Tuning an antibody against a DUF6504 protein

An arginine on one of the target's strands sits where the antibody's heavy and light chains meet, hydrogen-bonded to the backbone of light CDR3. The target is a DUF6504 domain-containing protein from Arsenicicoccus, possibly a single domain of it. All structures and outcomes here come from prediction, not measurement.

Target sequence: MRRCEDTIEVRYELRQEGRPVQFIWRGRLYDVRSVVDHWRERRPWWREVPDTRSITPADLEEEVWRVEAAPGRSGSLGVYDLAVRGSRWQLVRLSD

Starting antibody Fv: VH: QVQLVESGGGLVKPGGSLRLSCAASGFTFSNTVMSWVRQAPGKGLEWVGRIDTKANGATTDYAAPVKGRFTFSRDDSKNTLYLQMSSLKTEDTALYYCTTLLFGDSGEEGPSVYWGQGTLVTVSS VL: DIQMTQSPSSLSASVGDRVTITCRASQSIDAYLNWYQQKPGKAPKFLIYAADNLGGGVPSRFRGSGSGTDFTLTISSLQPEDFATYYCQQSKDDVFTFGQGTKVEIK

This is the structural model for those sequences.
């Protein structure tokens, strides 16, 4: 899978632990067709935060959703890792 | 409610410059990709380009006819998108719209593309 | 750039008719195709995304279909408010492009 660090907009279902259902990436809509996996990751904070005095435990963890998604029901499937921390979502890895 | 209001259009001579603005409200502007689309009088829609969020480097893509002459920028503190036009040609005469793709407020309505009313640019001798 | 060609350029139809508009891409765009409606003097409205999904608040009489290079927009029972020009738009590559438009006139 390729690495990415793009911030995205995600529509999700609160009733299902914030399961993503759609996202917008580079002005394009994607429908989530299935969730492949869901886990937690720790970010390498020493590479991304120059001032460590501001770091909390929550700043170090994010949820990752590995999804199969496509532009609509008839589009070609790709695999996307969608990471969320608080209310902010990122596309962190993809294979399309 | 999502609102986009373009301004800064007017009459300009070929070779001239003009700056358009798009004031945005009703959504988190800093999280959205913004685009410009134009429509010459009596003609179809023409995509002009897009600017990504500052979080994604504010990267831009432009349609070939405007590349090198048009520059997009954004000011997230003012919720405003800008289009700087230079070396204007008569074929740039059009109504200029700003647009953005957003999910609906209720989550039940699905996604939509929102448009302003447009601002008219006339390039004429 | 990817060229988008619409057919027909215009049509006339009666209220209640089934209307079909086609859009062809110069190369495969998968399902990266949107449809817009524009009434005279108004900004365009978003209808269909990703070839076959309704945008927010769009009536169910509108239906999109297709993938690859050939796409259709169908209005199952034309209403008086559907008098408009319709545009397809590809969003596959970095530079988006619109079709030239199809004008639908109500008889």
């Amino acid at each position: 899978m390729r690495r990415c660090e793009d911030t995205i907009e995600v529509r999700y279902e609160l009733r299902q632990e914030g399961r993503p259902v759609q996202f917008i990436w580079r002005g394009r809509l994607y429908d989530v067709r299935s969730v492949v996996d869901h886990w937690r990751e720790r970010r390498p904070w020493w590479r991304e935060v120059p001032d460590t005095r501001s770091i909390t435990p929550a700043d170090l963890e994010e949820e990752v959703w590995r999804v199969e998604a496509a532009p609509g029901r008839s589009g070609s499937l790709g695999v996307y890792d969608l990471a969320v921390r608080g209310s902010r979502w990122q596309l962190v890895r993809l294979s399309d | 409610q999502v609102q986009l209001v373009e301004s800064g259009g007017g009459l300009v001579k070929p070779g001239g410059s003009l700056r358009l603005s798009c004031a945005a409200s009703g959504f988190t502007f800093s999280n959205t990709v913004m685009s410009w689309v134009r429509q010459a009088p009596g003609k179809g829609l023409e995509w002009v380009g897009r600017i990504d969020t500052k979080a994604n480097g504010a990267t831009t893509d432009y349609a070939a006819p405007v590349k090198g002459r048009f520059t997009f920028s954004r000011d997230d503190s003012k919720n405003t998108l800008y289009l700087q036009m230079s070396s204007l040609k008569t074929e740039d005469t059009a109504l200029y719209y700003c647009t953005t793709l957003l999910f609906g407020d209720s989550g039940e309505e699905g996604p939509s593309v929102y448009w302003g009313q447009g601002t008219l640019v006339t390039v004429s001798s | 750039d990817i060229q988008m060609t619409q057919s027909p350029s215009s049509l006339s139809a009666s209220v209640g008719d089934r209307v079909t508009i086609t859009c062809r891409a110069s190369q495969s765009i998968d399902a990266y195709l949107n449809w817009y409606q524009q009434k005279p003097g108004k900004a365009p409205k978003f209808l269909i995304y990703a070839a076959d999904n309704l945008g927010g608040g769009v009536p169910s009489r509108f239906r999109g279909s297709g993938s690859g290079t050939d796409f259709t927009l169908t209005i199952s029972s034309l209403q008086p408010e559907d008098f408009a020009t319709y545009y397809c738009q590809q969003s596959k590559d970095d530079v988006f492009t619109f079709g030239q438009g199809t004008k639908v006139e109500i008889k």

Numbering is sequential along each chain. Each round is compared with the template, the best design so far.

1. What does heavy D52G do, given that this CDR2 aspartate has no steady target contact? It is predicted to diminish binding. Glycine makes no steady contact either, and hydrogen bonds from heavy N31 to target E9 and light D52 to target S74 disappear. The aspartate's charge may complement nearby target R26.

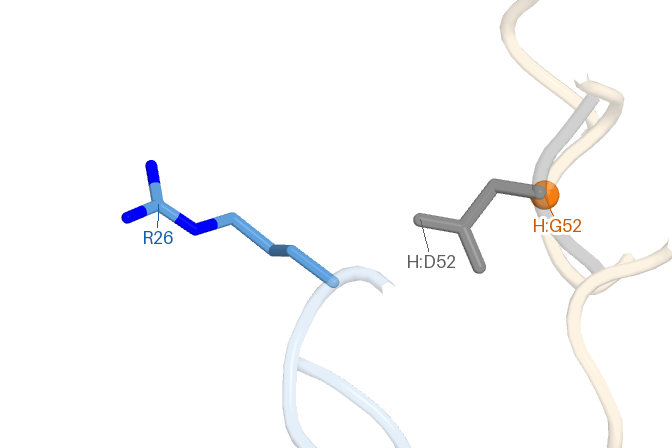
Heavy D52G near target R26, with the old side chain gray, the new one orange and the target's residues blue. The close-ups each come from a single predicted structure, whose polar contacts are dashed; the description keeps to bonds found in a majority of the models.

2. Light D30, in CDR1, rests against target S76 and hydrogen-bonds to its side chain and backbone. How does D30S fare? The calculation strongly disfavors it, and the complex cannot be placed reliably. Serine may be too short to keep those bonds.

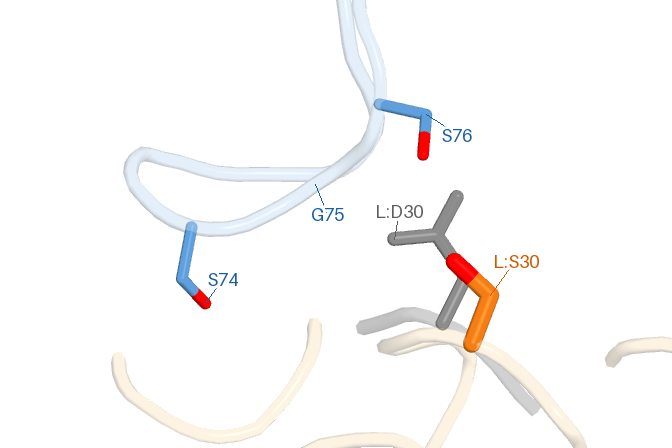
Light D30S beside target S74, G75 and S76.

3. What follows from heavy N31R/L101W with light Y49S/S91W? Heavy N31 hydrogen-bonds to target E9, and heavy L101 lies against target I24, R28 and L29. Light Y49 touches target Q22 and L29, while light S91 bonds through its backbone to target R28. Binding is predicted to diminish sharply, with no dependable arrangement. The tryptophans may crowd the center, but no replacement is isolated.

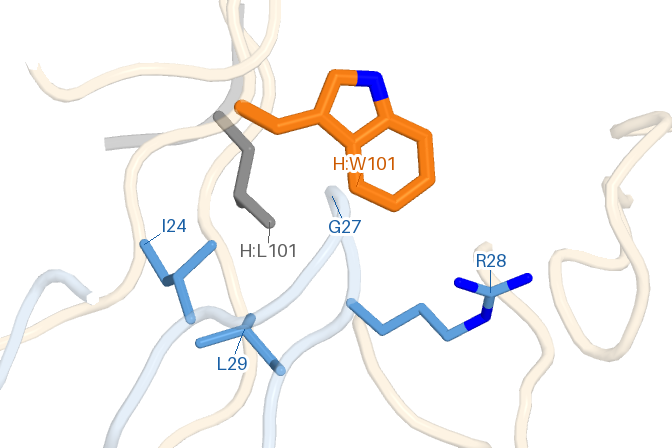
Heavy L101W, laid onto the earlier pose, with target I24, G27, R28 and L29.

4. How does heavy R50Y/N56R/G107K with light D30L compare? Heavy R50 sits near like-charged target R28, heavy N56 contacts target D6 and T7, heavy G107 grazes target R11, and light D30 holds target S76. The calculation disfavors the set. Heavy R56 forms a salt bridge with target D6, but the bonds to target T7 and S76 vanish, possibly outweighing it. The complex still has a defined pose, so light D30 is not indispensable for that.

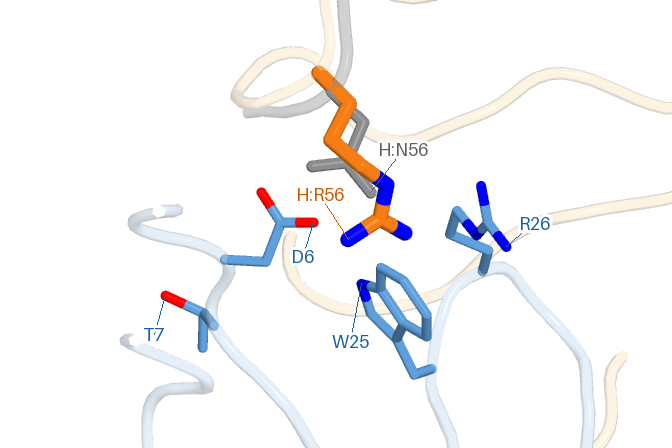
Heavy N56R, with the old binder laid onto the new pose, near target D6, T7, W25 and R26.

5. What about heavy P111F with light D30S/Y49W/D94I? Heavy P111 and light Y49 lean on target L29, light D30 bonds to target S76, and light D94 skims target R26 and R28. This is heavily disfavored by the calculation, leaving the pose uncertain. D30S did as much alone, so the other replacements cannot be judged.

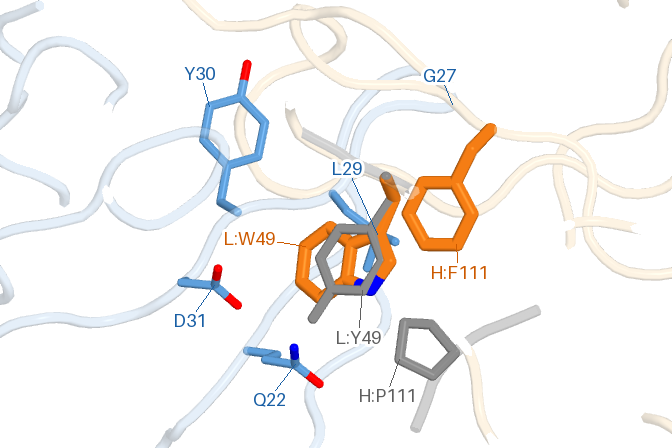
Light Y49W and heavy P111F, laid onto the earlier pose, with target Q22, L29 and D31.

6. Heavy D52 lacks a steady partner on the target, so what does the similarly shaped amide of D52N do? It is predicted to diminish binding, with no new contact. Since glycine and asparagine both remove the negative charge, attraction to target R26 is a plausible explanation.

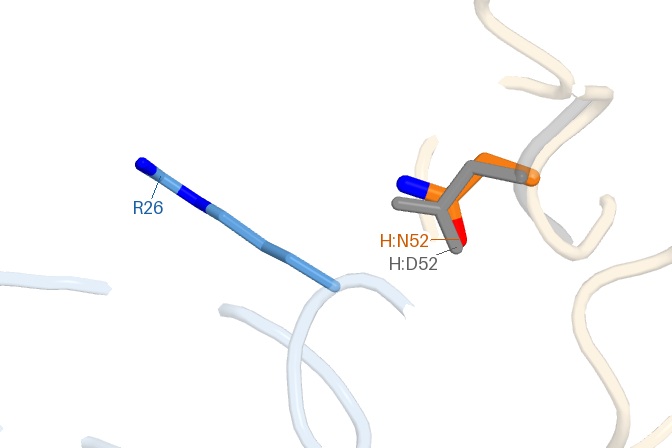
Heavy D52N near target R26.

7. Heavy V33, in CDR1, only brushes target G27. What does V33L change? It is predicted to boost binding and becomes the template. Leucine settles against target R26, and light Y49 gains a hydrogen bond to target D31, although heavy N31 loses its bond to target E9. The longer side chain probably fills space that valine cannot reach.

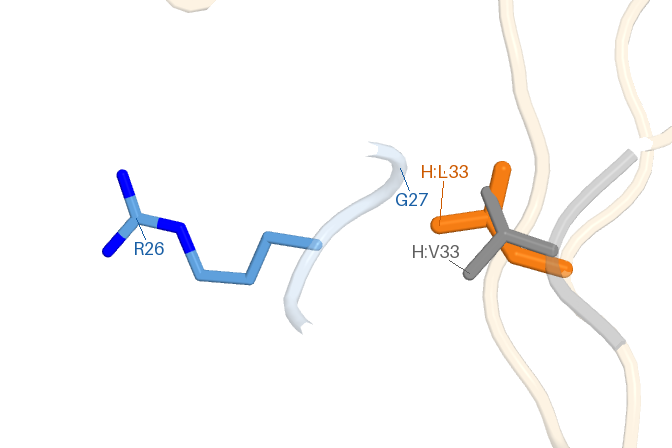
Heavy V33L beside target R26 and G27.

8. How does heavy R50L/A55V with light D52Y/K92Y fare? Heavy R50 is near target R28, heavy A55 grazes target T7, light D52 hydrogen-bonds with target R73, and the light K92 backbone bonds to target R28. The calculation strongly disfavors the combination. Light Y52 lies against target S74, but the bonds at light 52 and 92 are gone, as is that between light Y32 and target Y30. These losses may together explain the drop.

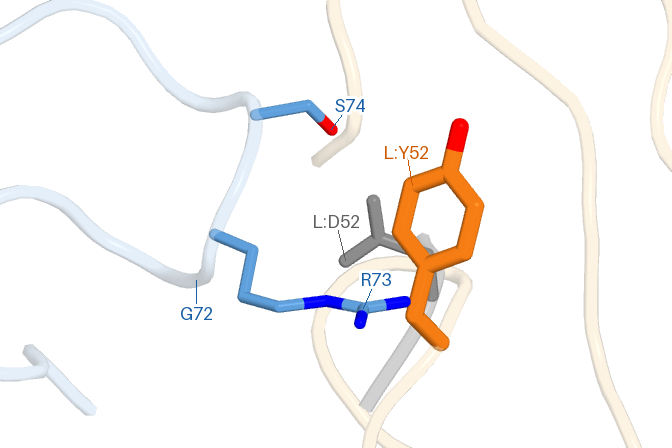
Light D52Y beside target G72, R73 and S74.

9. Heavy F103, in CDR3, nestles among target E9, V10, R11, Q22, F23, I24 and L29. What does the hydroxyl of F103Y do? Binding is predicted to diminish. Tyrosine hydrogen-bonds to the target F23 backbone but loses packing against V10 and F23, suggesting a pocket better fitted to the plain ring.

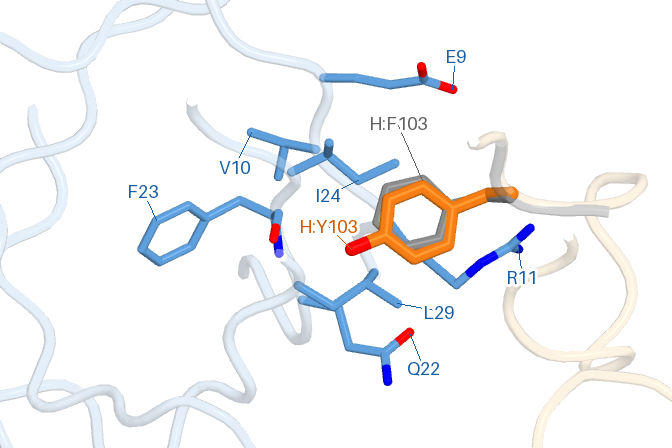
Heavy F103Y among target E9, V10, R11, Q22, F23, I24 and L29.

10. What comes of heavy L33V with light A31S/S91N/K92Y? Heavy L33 rests on target R26, light A31 skims target P71, S74 and G75, and light S91 and K92 make backbone bonds to target R28. The set is disfavored by the calculation. Those bonds survive, but valine gives up target R26 and light Y32 loses target Y30. Undoing round 7 probably contributes.

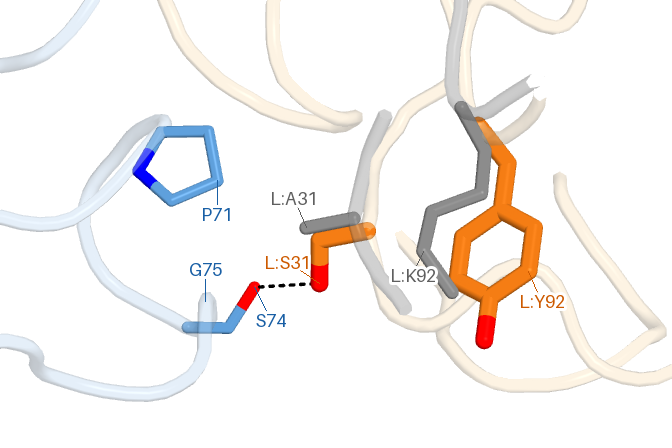
Light A31S/K92Y with target P71, S74 and G75.

11. Light Y32 touches target R28, Y30 and P71, hydrogen-bonding to Y30. What is the effect of Y32D? It is predicted to diminish binding. Aspartate keeps only target P71, and light D30 loses its bonds to target S76. The ring apparently spans this surface and may steady its neighbor.

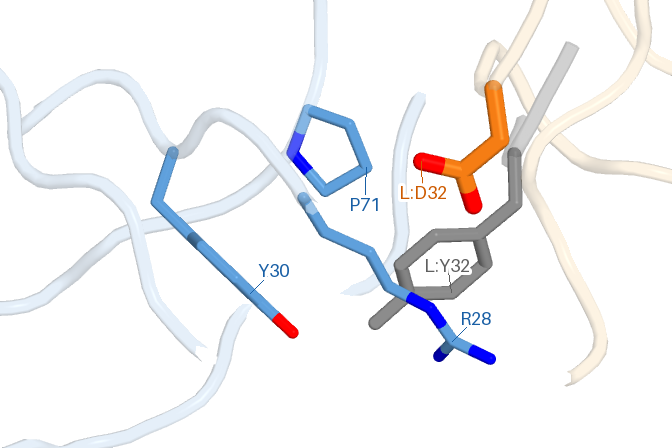
Light Y32D with target R28, Y30 and P71.

12. Heavy N56, in CDR2, contacts target D6 and T7 and hydrogen-bonds to the T7 backbone. How does N56K compare? The calculation disfavors it. Like arginine in round 4, lysine forms a salt bridge with target D6 but lets go of T7. The short amide's backbone bond seems worth more than the charge pair.

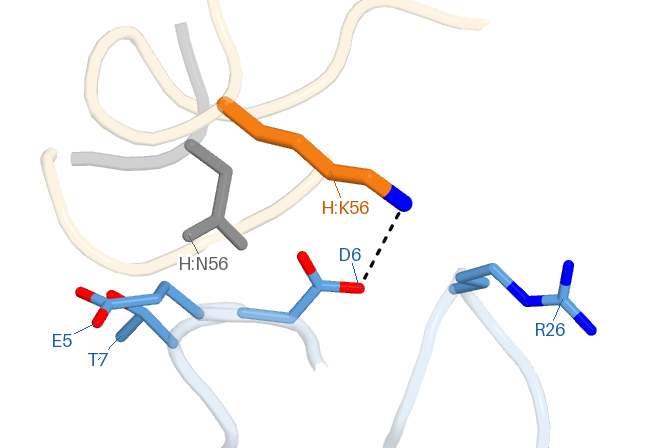
Heavy N56K near target E5, D6, T7 and R26.

13. Light D93 bonds to target R28 through its backbone. What does D93E do? Predicted binding is about the same, and the template stays. The bond persists, as expected of a main-chain contact, and a new salt bridge between light D94 and target R28 brings no evident gain.

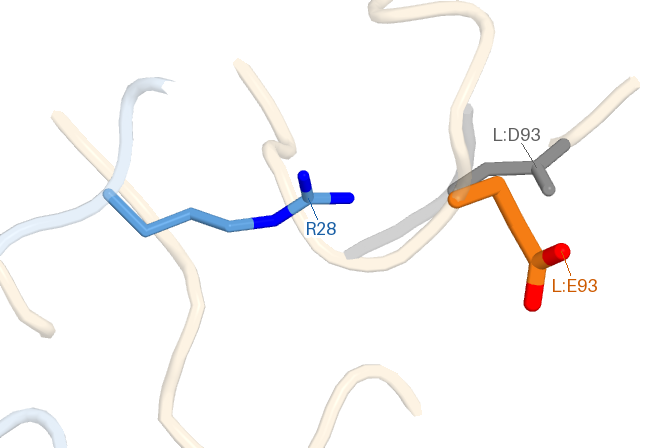
Light D93E beside target R28.

14. What results from heavy D52E/G107L/S112D with light K92Y? None of these heavy residues has a steady contact in the template, while the light K92 backbone bonds to target R28. The set is predicted to boost binding and becomes the template. Heavy L107 lies against target R11 and E13, the heavy E109 backbone bonds to target R11, and heavy E52 grazes target R26. Light Y92 keeps its bond, and heavy D112 has no steady contact. The wider CDR3 footprint may help, but the credit belongs to the group.

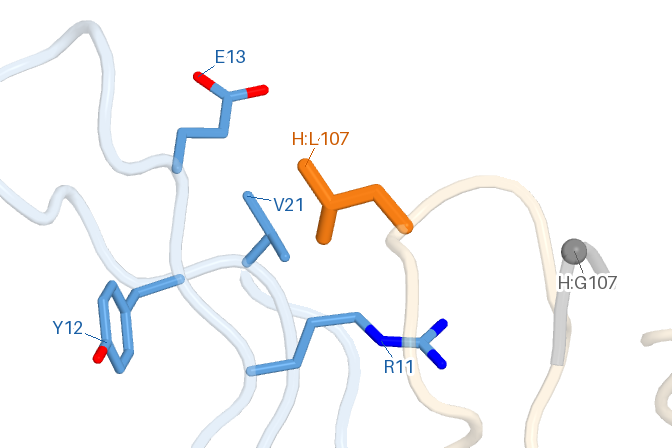
Heavy G107L, with the old binder laid onto the new pose, near target R11, Y12, E13 and V21.

15. Light S91 also uses its backbone to hold target R28. How does S91L fare? The calculation has no clear preference, so serine stays. The bond remains and light D94 pairs with target R28, while heavy L101 and light F46 lose target L29. Gains and losses may cancel.

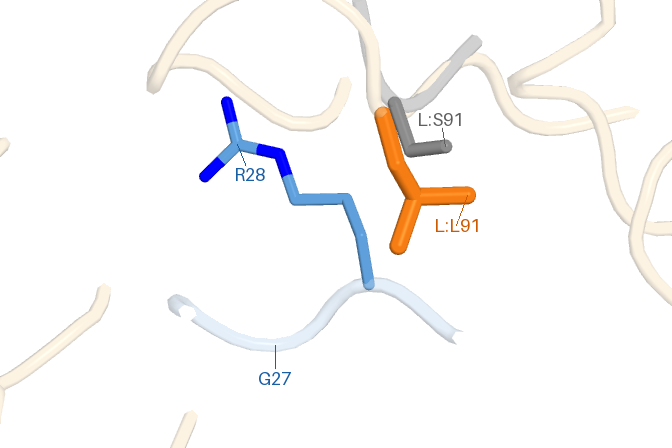
Light S91L beside target G27 and R28.

16. Heavy G110 is just within reach of target R11. What does G110E do? Predicted binding is essentially unchanged, and glycine stays. Glutamate likewise only grazes the arginine, apparently poorly placed for a salt bridge.

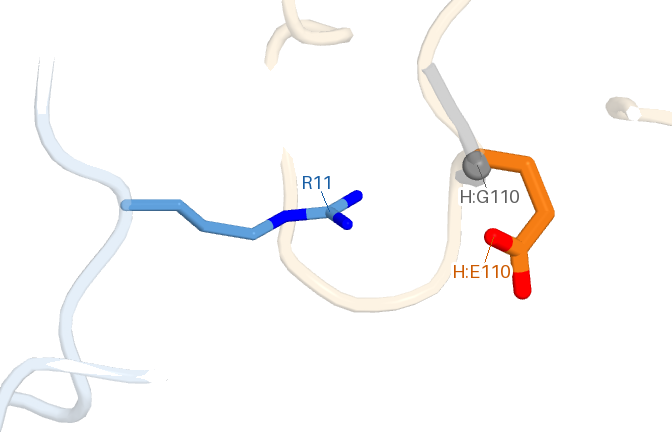
Heavy G110E near target R11.

17. What happens with heavy L33I/P111D and light D30E/D52N? Heavy L33 touches target R26, heavy P111 touches target L29, light D30 bonds to target S76, and light D52 bonds to target R73 and S74. Binding is predicted to diminish greatly, and no trustworthy pose emerges. Putting a charge beside target L29 or disturbing the loop bonds could be responsible, but the causes cannot be separated.

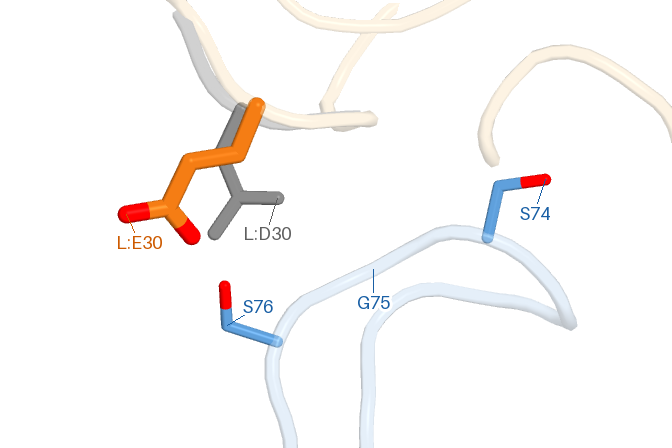
Light D30E, laid onto the earlier pose, with target S74, G75 and S76.

The best design comes from round 14 and carries heavy V33L/D52E/G107L/S112D and light K92Y. Its interface is modelled with confidence, and the calculation strongly favors it over the start.

Final sequence: VH: QVQLVESGGGLVKPGGSLRLSCAASGFTFSNTLMSWVRQAPGKGLEWVGRIETKANGATTDYAAPVKGRFTFSRDDSKNTLYLQMSSLKTEDTALYYCTTLLFGDSLEEGPDVYWGQGTLVTVSS VL: DIQMTQSPSSLSASVGDRVTITCRASQSIDAYLNWYQQKPGKAPKFLIYAADNLGGGVPSRFRGSGSGTDFTLTISSLQPEDFATYYCQQSYDDVFTFGQGTKVEIK

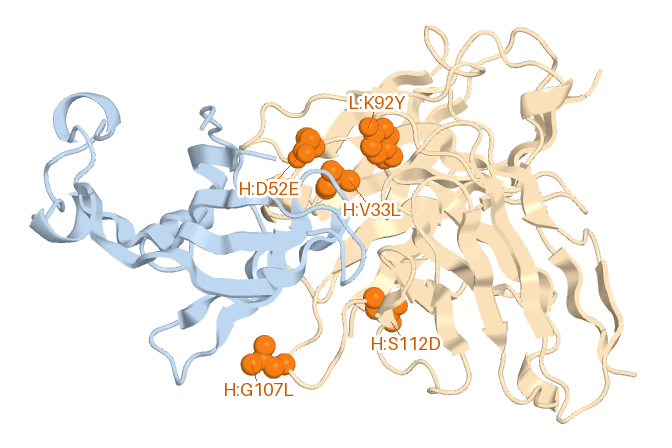
The final complex, with the target pale blue, the binder pale orange and side chains that differ from the start as orange spheres.

The predictions favor a largely nonpolar center: phenylalanine at heavy 103, with heavy L101, heavy P111 and light Y49 gathered around target L29. Target R28 is held by the backbone of light 91 to 93, where some side-chain variation is tolerated. Around this center, they favor tyrosine at light 32 for target Y30, aspartate at light 30 for target S76, and asparagine at heavy 56 for target T7. Near target R26, they prefer leucine at heavy 33 and an acidic residue at heavy 52. Leucine at heavy 107 and aspartate at light 52 also make contacts, though neither is tested alone. They argue against shortening light 30 or 32, neutralizing heavy 52, adding a hydroxyl at heavy 103, or trading the bond at heavy 56 for a salt bridge.